Designing a Minibinder for a Bacillota HTH LuxR-Type Protein

How can a small protein grip a surface that mixes nonpolar side chains, exposed backbone and charges of both signs? Covering nonpolar groups is generally favorable, but polar groups that lose their water need new partners. That is the problem posed by this site, made of helices and loops, on an HTH luxR-type domain-containing protein from Bacillota.

Target sequence: MDGGFDRKKKLLEELSARELDVLKLIARGFSNDQIARTLFISPHTVKNHVSNIYRKMGMDDRTQVAITALRLGLVPLEKINGDG

The starting binder, 94 residues long: SYSEVIEKLRELIEALDDGNEEEFEKLAKAPKGLVRYVVNVVTNDAKDFLEALSDEEDEEEEDEEESERIFYKISKSRFQIFINVFEEEEEEEQ

The predicted pose of the binder on its target:
């Protein structure tokens, strides 16, 4: 009975495509400024996306998001070699 | 193996406990792979927390020592969360 895991996967479906992009970068340890530069959007827009992600997934901080994303298989650990 | 990652995260916590900023930065800048990932997540989490506090406090007078102490405290808590996760994984392999 893993209702928490399955519920979190369903919550991912509520994320917009851009919010999912941001979530994956959060899960890789990127700062908001780094996310903004990577996606070519403003830091203000990133903060809005991050706030929406927290609300939609029921989380309070970046660490909770990162752990959840890793457990859901959203971030391949082999790609976290200091950006390469 | 997670054993080396766990050991490195414990060293980071010890540096924070000692208030040894130079050692912490040295340890935080050297790692690659999973340790670097955890350091990035944790330090960005602590920065987010401090930024939110600064906005609420009407910063007429900044207290850099208090901000640094809060940063260290949050960072230690978050590092411990990751250690717990990795210890569970290491336990399954033994």
């Amino acid at each position: 009975m893993d209702g928490g895991f399955d519920r979190k996967k369903k919550l991912l479906e509520e994320l917009s495509a851009r919010e999912l992009d941001v979530l994956k970068l959060i899960a890789r340890g990127f700062s908001n400024d780094q996310i903004a530069r990577t996606l070519f959007i403003s830091p203000h827009t990133v903060k809005n996306h991050v706030s929406n992600i927290y609300r939609k997934m029921g989380m309070d901080d970046r660490t909770q998001v990162a752990i959840t994303a890793l457990r859901l298989g959203l971030v391949p650990l082999e790609k976290i070699n200091g950006d390469g | 193996s997670y054993s080396e990652v766990i050991e490195k995260l414990r060293e980071l916590i010890e540096a924070l406990d000692d208030g040894n900023e130079e050692e912490f930065e040295k340890l935080a800048k050297a790692p690659k792979g999973l340790v670097r990932y955890v350091v990035n997540v944790v330090t960005n989490d602590a920065k987010d927390f401090l930024e939110a506090l600064s906005d609420e406090e009407d910063e007429e007078e900044e207290d850099e020592e208090e901000s640094e102490r809060i940063f260290y405290k949050i960072s230690k808590s978050r590092f411990q969360i990751f250690i717990n996760v990795f210890e569970e994984e290491e336990e399954e392999e033994q």

Every structure and outcome here is computed; none has been measured. Each mutant is compared with the parent, the best design up to that point, and all mutations are in the binder.

Mutant 1. What does R78M, in helix 4, do to the starting design? Prediction: It ranks far worse. The arginine forms a salt bridge with target D61 and rests against target T63; with methionine, no reliable complex emerges. Methionine is long but uncharged, so the missing ion pair is a likely cause.

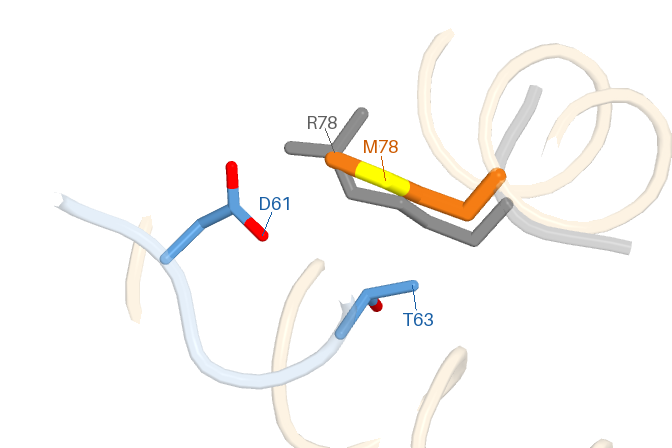
R78M is shown with target D61 and T63, with the old side chain gray, the new one orange and target residues blue. Only one of the repeated predictions is pictured each time, with dashes for its possible hydrogen bonds; the discussion ignores those that don't recur across predictions.

Mutant 2. How does R36E/D45S/D48G/R78E fare? Prediction: The mutant ranks far worse, and its placement is uncertain. In the parent's helix 3, R36 touches target G82, D45 hydrogen-bonds to target T63, and D48 pairs with target R62. R78E also puts an acid where target D61 had a positive partner. No single mutation can be blamed.

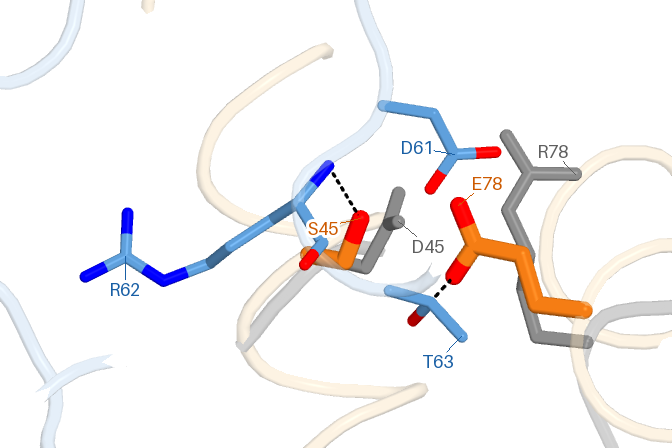
D45S and R78E are shown with target D61, R62 and T63.

Mutant 3. What follows from adding a hydroxyl in helix 4 with F82Y? Prediction: The design ranks far worse. Phenylalanine lies against target T63 and I67, whereas the tyrosine mutant has no dependable binding mode. The hydroxyl may lack a partner on this largely nonpolar patch.

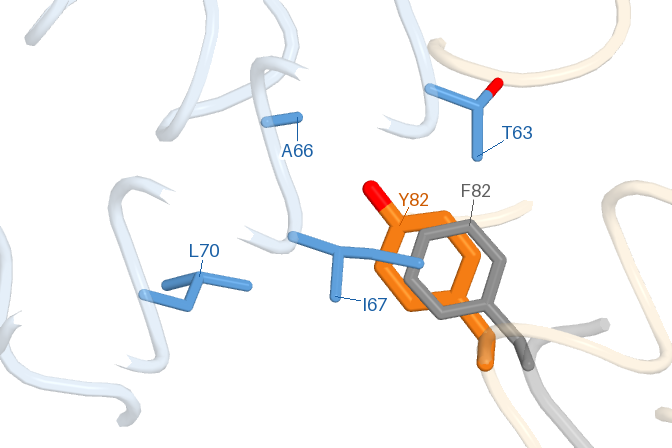
F82Y is shown with target T63, A66, I67 and L70.

Mutant 4. How does V41E, in helix 3, compare? Prediction: Far worse is how it ranks, with no clear docking position. The valine nestles against target T63 and A66, where a longer, charged side chain would probably be crowded and cut off from water.

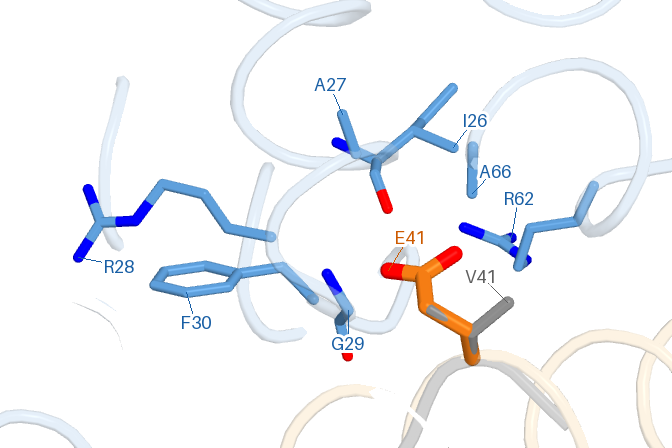
V41E, laid onto the earlier design's pose, is shown with target I26, A27, R28, G29, F30, R62 and A66.

Mutant 5. What happens with D45V, in helix 3? Prediction: It ranks worse. The aspartate lies against target R62 and hydrogen-bonds to both the backbone and side chain of target T63. Valine only grazes them, and binder V41 and N44 lose their packing against target T63 and R62, respectively. The hydrogen bonds seem to outweigh any repulsion from nearby target D61.

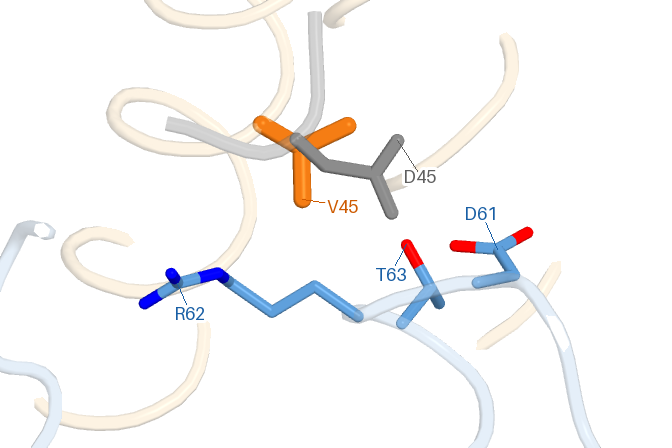
D45V is shown with target D61, R62 and T63.

Mutant 6. What is the effect of N40Y, in helix 3? Prediction: This mutant ranks far worse. The asparagine sits against target G29, in a loop, and the tyrosine version cannot be placed with confidence. A large ring may not fit so close to the target's backbone.

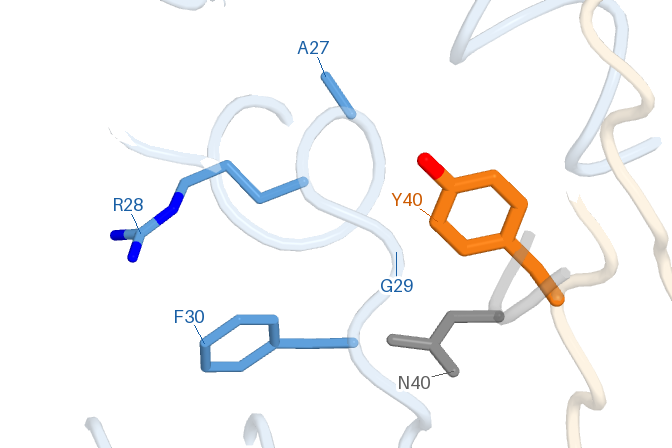
N40Y, laid onto the earlier design's pose, is shown with target A27, R28, G29 and F30.

Mutant 7. Where does Y37I, in helix 3, leave the design? Prediction: It ranks far worse, without a trustworthy pose. The tyrosine hydrogen-bonds to the backbone of target A27 and packs against target A27, R28, L70 and I80. Isoleucine has neither the hydroxyl nor the reach, which may matter in this parent.

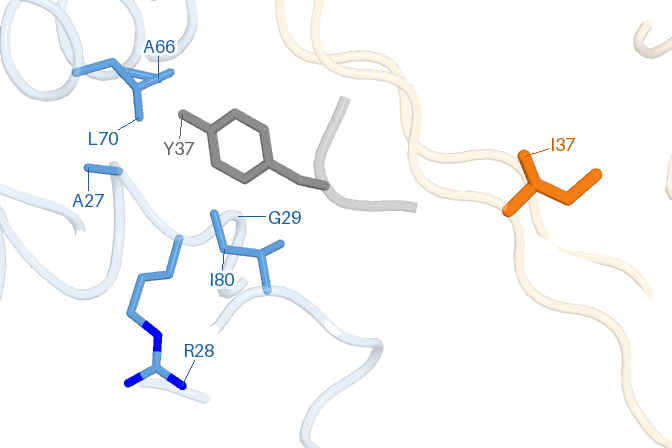
Y37I, laid onto the earlier design's pose, is shown with target A27, R28, G29, A66, L70 and I80.

Mutant 8. How does F82W, in helix 4, fare? Prediction: It ranks better and becomes the parent. Tryptophan keeps the contacts with target T63 and I67 and extends to target L70, although binder V41 stops packing against target T63. Wider nonpolar coverage probably helps, and it suggests that tyrosine's trouble was its hydroxyl rather than its bulk.

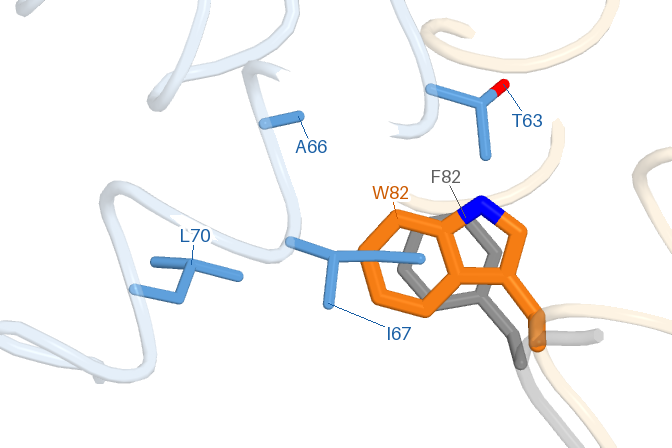
F82W is shown with target T63, A66, I67 and L70.

Mutant 9. What does Y37I do with W82 in place? Prediction: Again it ranks far worse. This parent's tyrosine retains its earlier contacts and also touches target G29, while the isoleucine mutant finds no convincing pose. W82 evidently does not compensate.

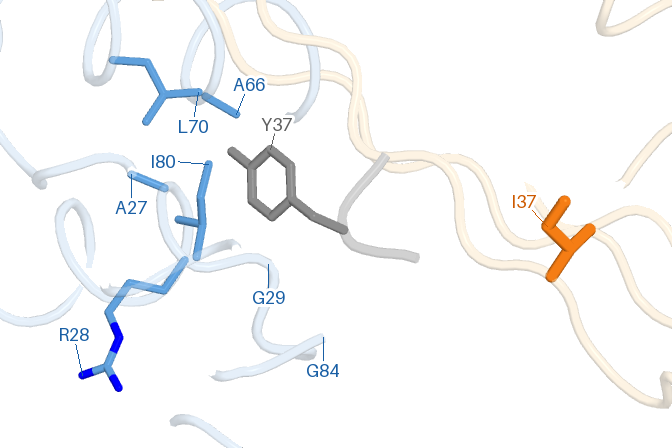
Y37I, laid onto the earlier design's pose, is shown with target A27, R28, G29, A66, L70, I80 and G84.

Mutant 10. What comes of N40H/D48R/D55T/R78F, spread over helices 3 and 4? Prediction: The combination ranks far worse, and its docking is unresolved. N40 only brushes the target, but D48, D55 and R78 form salt bridges with target R62, K47 and D61, respectively. The replacements cannot keep those pairs, and R48 could repel target R62. Their separate effects are unknown.

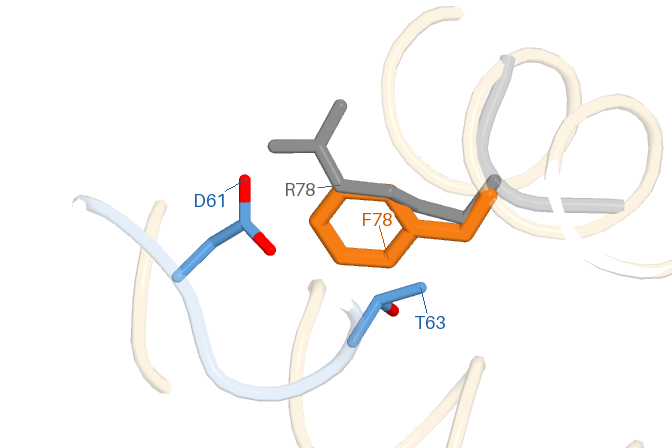
R78F, laid onto the earlier design's pose, is shown with target D61 and T63.

Mutant 11. How does V42T, in helix 3, compare? Prediction: It ranks far worse, yielding no reliable complex. The valine hardly reaches target T63, and threonine has nearly the same shape, so the contacts do not explain this result.

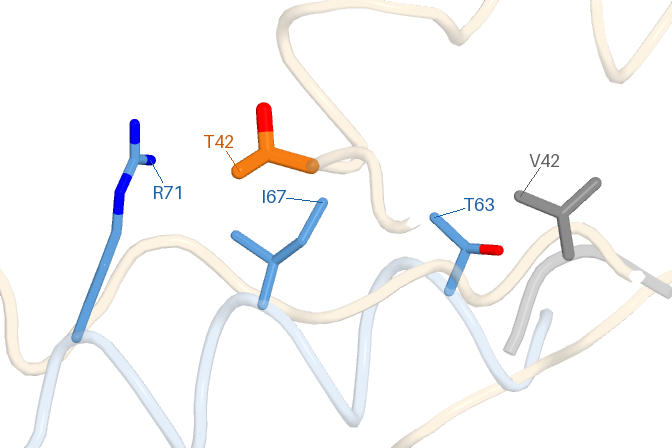
V42T, laid onto the earlier design's pose, is shown with target T63, I67 and R71.

Mutant 12. What about E88M, in helix 4? Prediction: The design ranks worse. Glutamate forms a salt bridge with target R71, which methionine only skims. Losing the charge pair probably accounts for the drop.

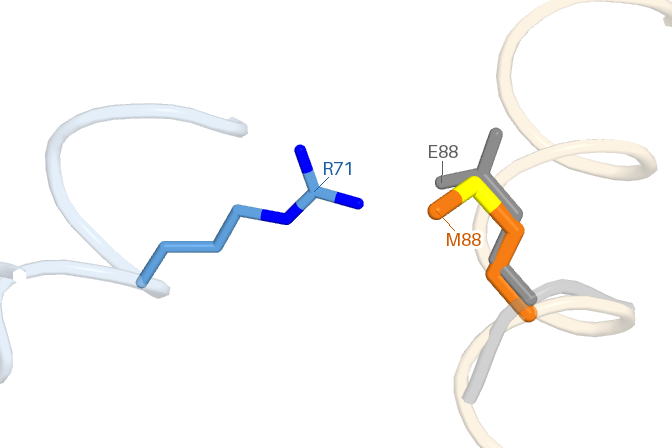
E88M is shown with target R71.

Mutant 13. What does reversing a charge with D45K do? Prediction: It ranks far worse, with no settled pose. Lysine might seem suited to target D61, but it cannot accept aspartate's hydrogen bonds from target T63 and could repel target R62. As with valine, the lost hydrogen bonds are a plausible cause.

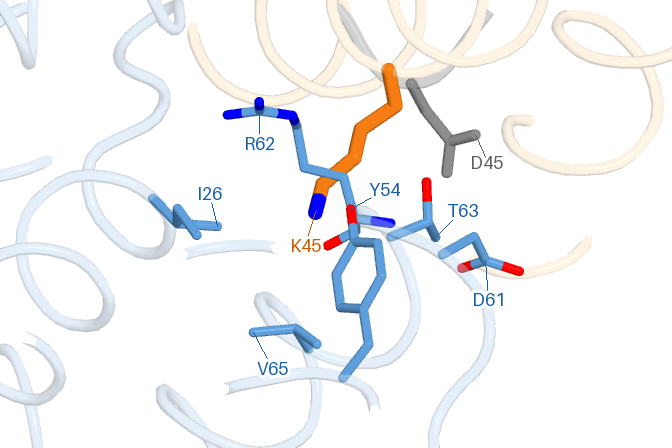
D45K, laid onto the earlier design's pose, is shown with target I26, Y54, D61, R62, T63 and V65.

Mutant 14. How does the design respond to V41A? Prediction: The mutant ranks far worse and docks uncertainly. In this parent, valine makes only light contact with target G29, R62, T63 and A66. Since both glutamate and alanine fare poorly, the position may need a nonpolar group of about valine's size.

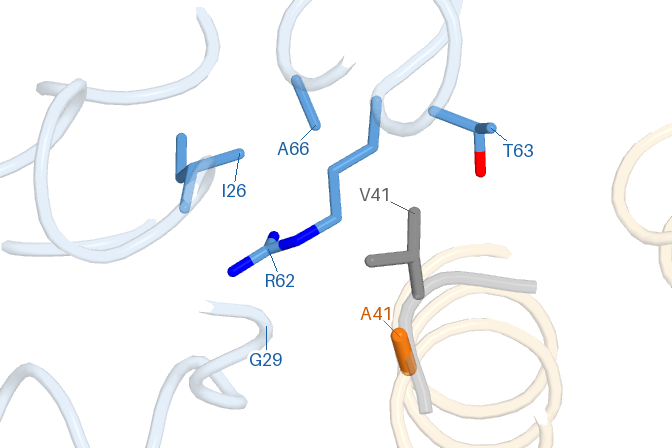
V41A is shown with target I26, G29, R62, T63 and A66.

Mutant 15. What is the result of Y37D? Prediction: It ranks worse. Of tyrosine's contacts, aspartate keeps only the packing against target R28. Binder Y2 and L34 gain contact with target L77, and binder N40 with target G29. Meanwhile, binder D55 loses its salt bridge to target K47, and binder R78 its packing against target D61. Reduced coverage may explain the drop, but the contacts do not show why it is smaller than with isoleucine.

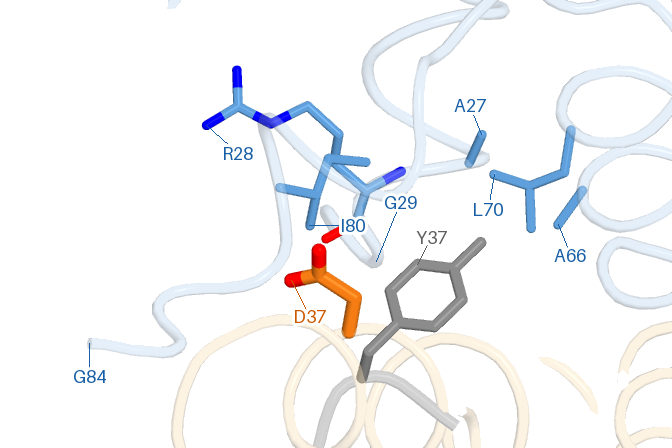
Y37D is shown with target A27, R28, G29, A66, L70, I80 and G84.

Mutant 16. How does D45Y/R78W/I81T/E88S fare? Prediction: It ranks far worse, and no credible pose appears. The mutations remove the aspartate that bonds to target T63 and the charged partners of target D61 and R71, while I81 had only slight contact with target T63 and I67. The outcome agrees with the single mutants at 45, 78 and 88, but cannot be assigned to one change.

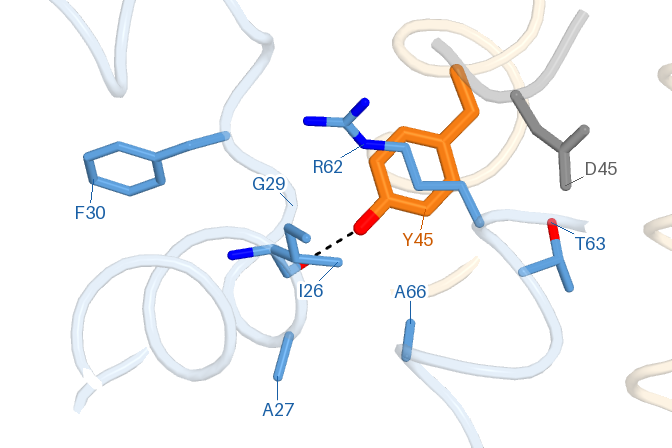
D45Y is shown with target I26, A27, G29, F30, R62, T63 and A66.

Mutant 17. What does lengthening an acid in helix 3 with D48E do? Prediction: This design ranks better, so E48 joins W82 in the parent. Glutamate preserves the salt bridge with target R62 and adds a hydrogen bond and packing with target Y54, although binder N44 no longer packs against target R62. The extra methylene apparently lets one acid serve both partners.

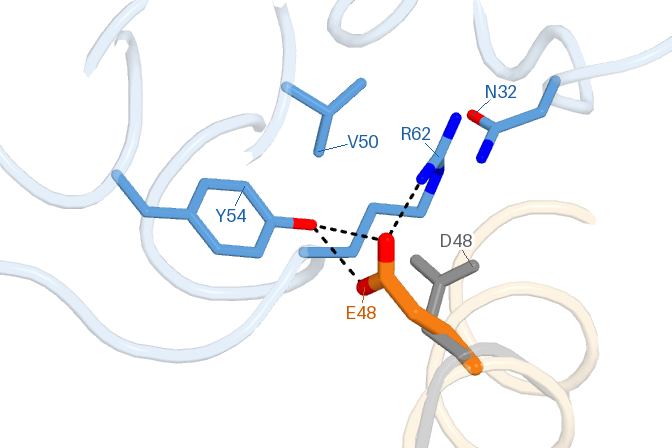
D48E is shown with target N32, V50, Y54 and R62.

Mutant 18. How does Y37I fare alongside E48 and W82? Prediction: Once more it ranks far worse, with the binder's position in doubt. Tyrosine's hydrogen bond to target A27 and its broad packing still seem to be needed in this parent.

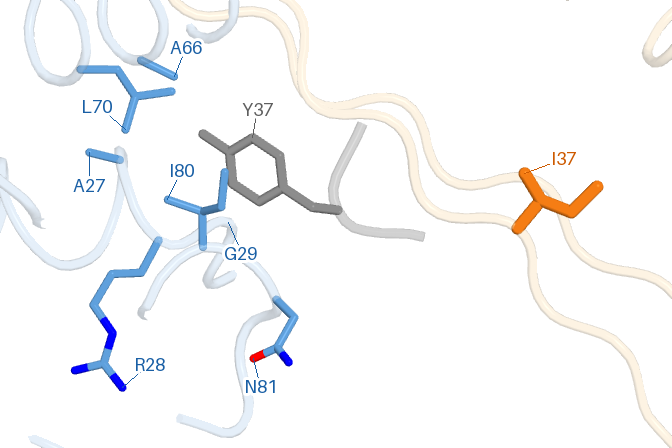
Y37I, laid onto the earlier design's pose, is shown with target A27, R28, G29, A66, L70, I80 and N81.

Mutant 19. What happens when Y37I/F79L/I81K/E89M changes helices 3 and 4 together? Prediction: It ranks better, and all four mutations are kept. I37 packs against only target R28 and I80, giving up tyrosine's hydrogen bond. In helix 4, K81 replaces a marginal contact with a salt bridge to target D61 and packing against target T63. M89 lies against target L70 and R71, where glutamate merely grazed R71. Position 79 has no consistent target contact before or after. Binder N40 and V41 gain packing against target G29 and A66, and binder N44 bonds to the backbone of target F30, while binder D55 loses its pairing with target K47. Because Y37I alone ranks far worse on the same parent, its companions appear to compensate, though none is tested separately.

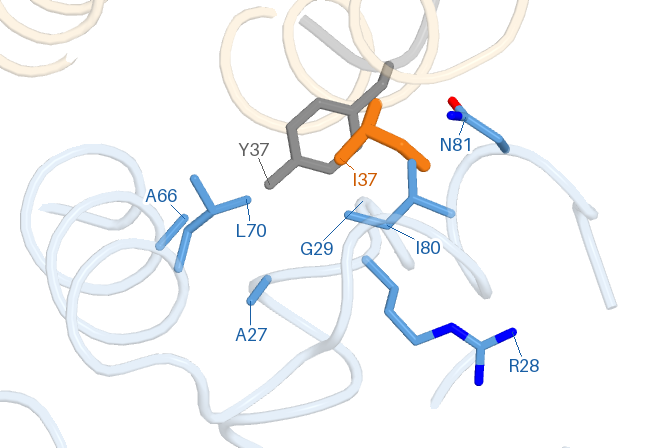
Y37I is shown with target A27, R28, G29, A66, L70, I80 and N81.

The best design overall is mutant 19, which carries Y37I/D48E/F79L/I81K/F82W/E89M. It ranks far better than the start, and its interface is predicted with confidence.

Final sequence: SYSEVIEKLRELIEALDDGNEEEFEKLAKAPKGLVRIVVNVVTNDAKEFLEALSDEEDEEEEDEEESERIFYKISKSRLQKWINVFEEMEEEEQ

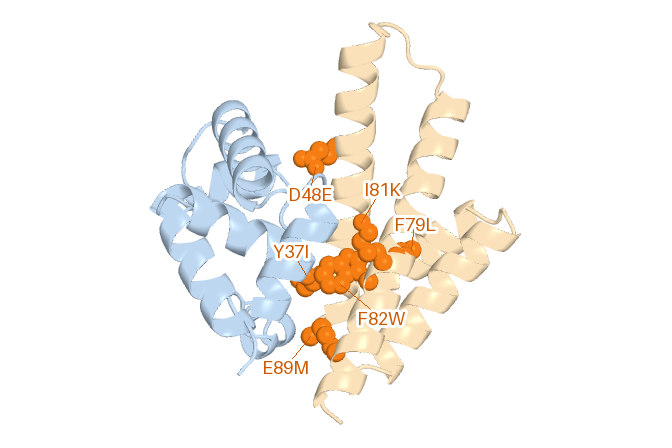
The whole final complex is shown with the target pale blue, the binder pale orange and the side chains that differ from the start as orange spheres.

What does this target want from a binder? The predictions favor an interface carried by helices 3 and 4, with polar groups matched closely to their partners. Binder D45 accepts hydrogen bonds from target R62 and T63, and binder N44 bonds to the backbone of target G29 and F30. A long acid at binder 48 reaches target R62 and Y54. Binder R78, joined by K81, pairs with target D61, while binder E88 and E92 pair with target R71.

For packing, the predictions favor tryptophan at binder 82, over target T63, A66 and I67, and valine at binder 41, against target A66. Binder V85 and M89 continue along target I67, L70 and R71. Tyrosine is preferred at binder 37 when that position changes alone, and isoleucine succeeds only with the accompanying helix 4 mutations. The predictions argue against removing the charges at binder 45, 78 or 88, placing tyrosine at 40 or 82, or replacing the valines at 41 and 42.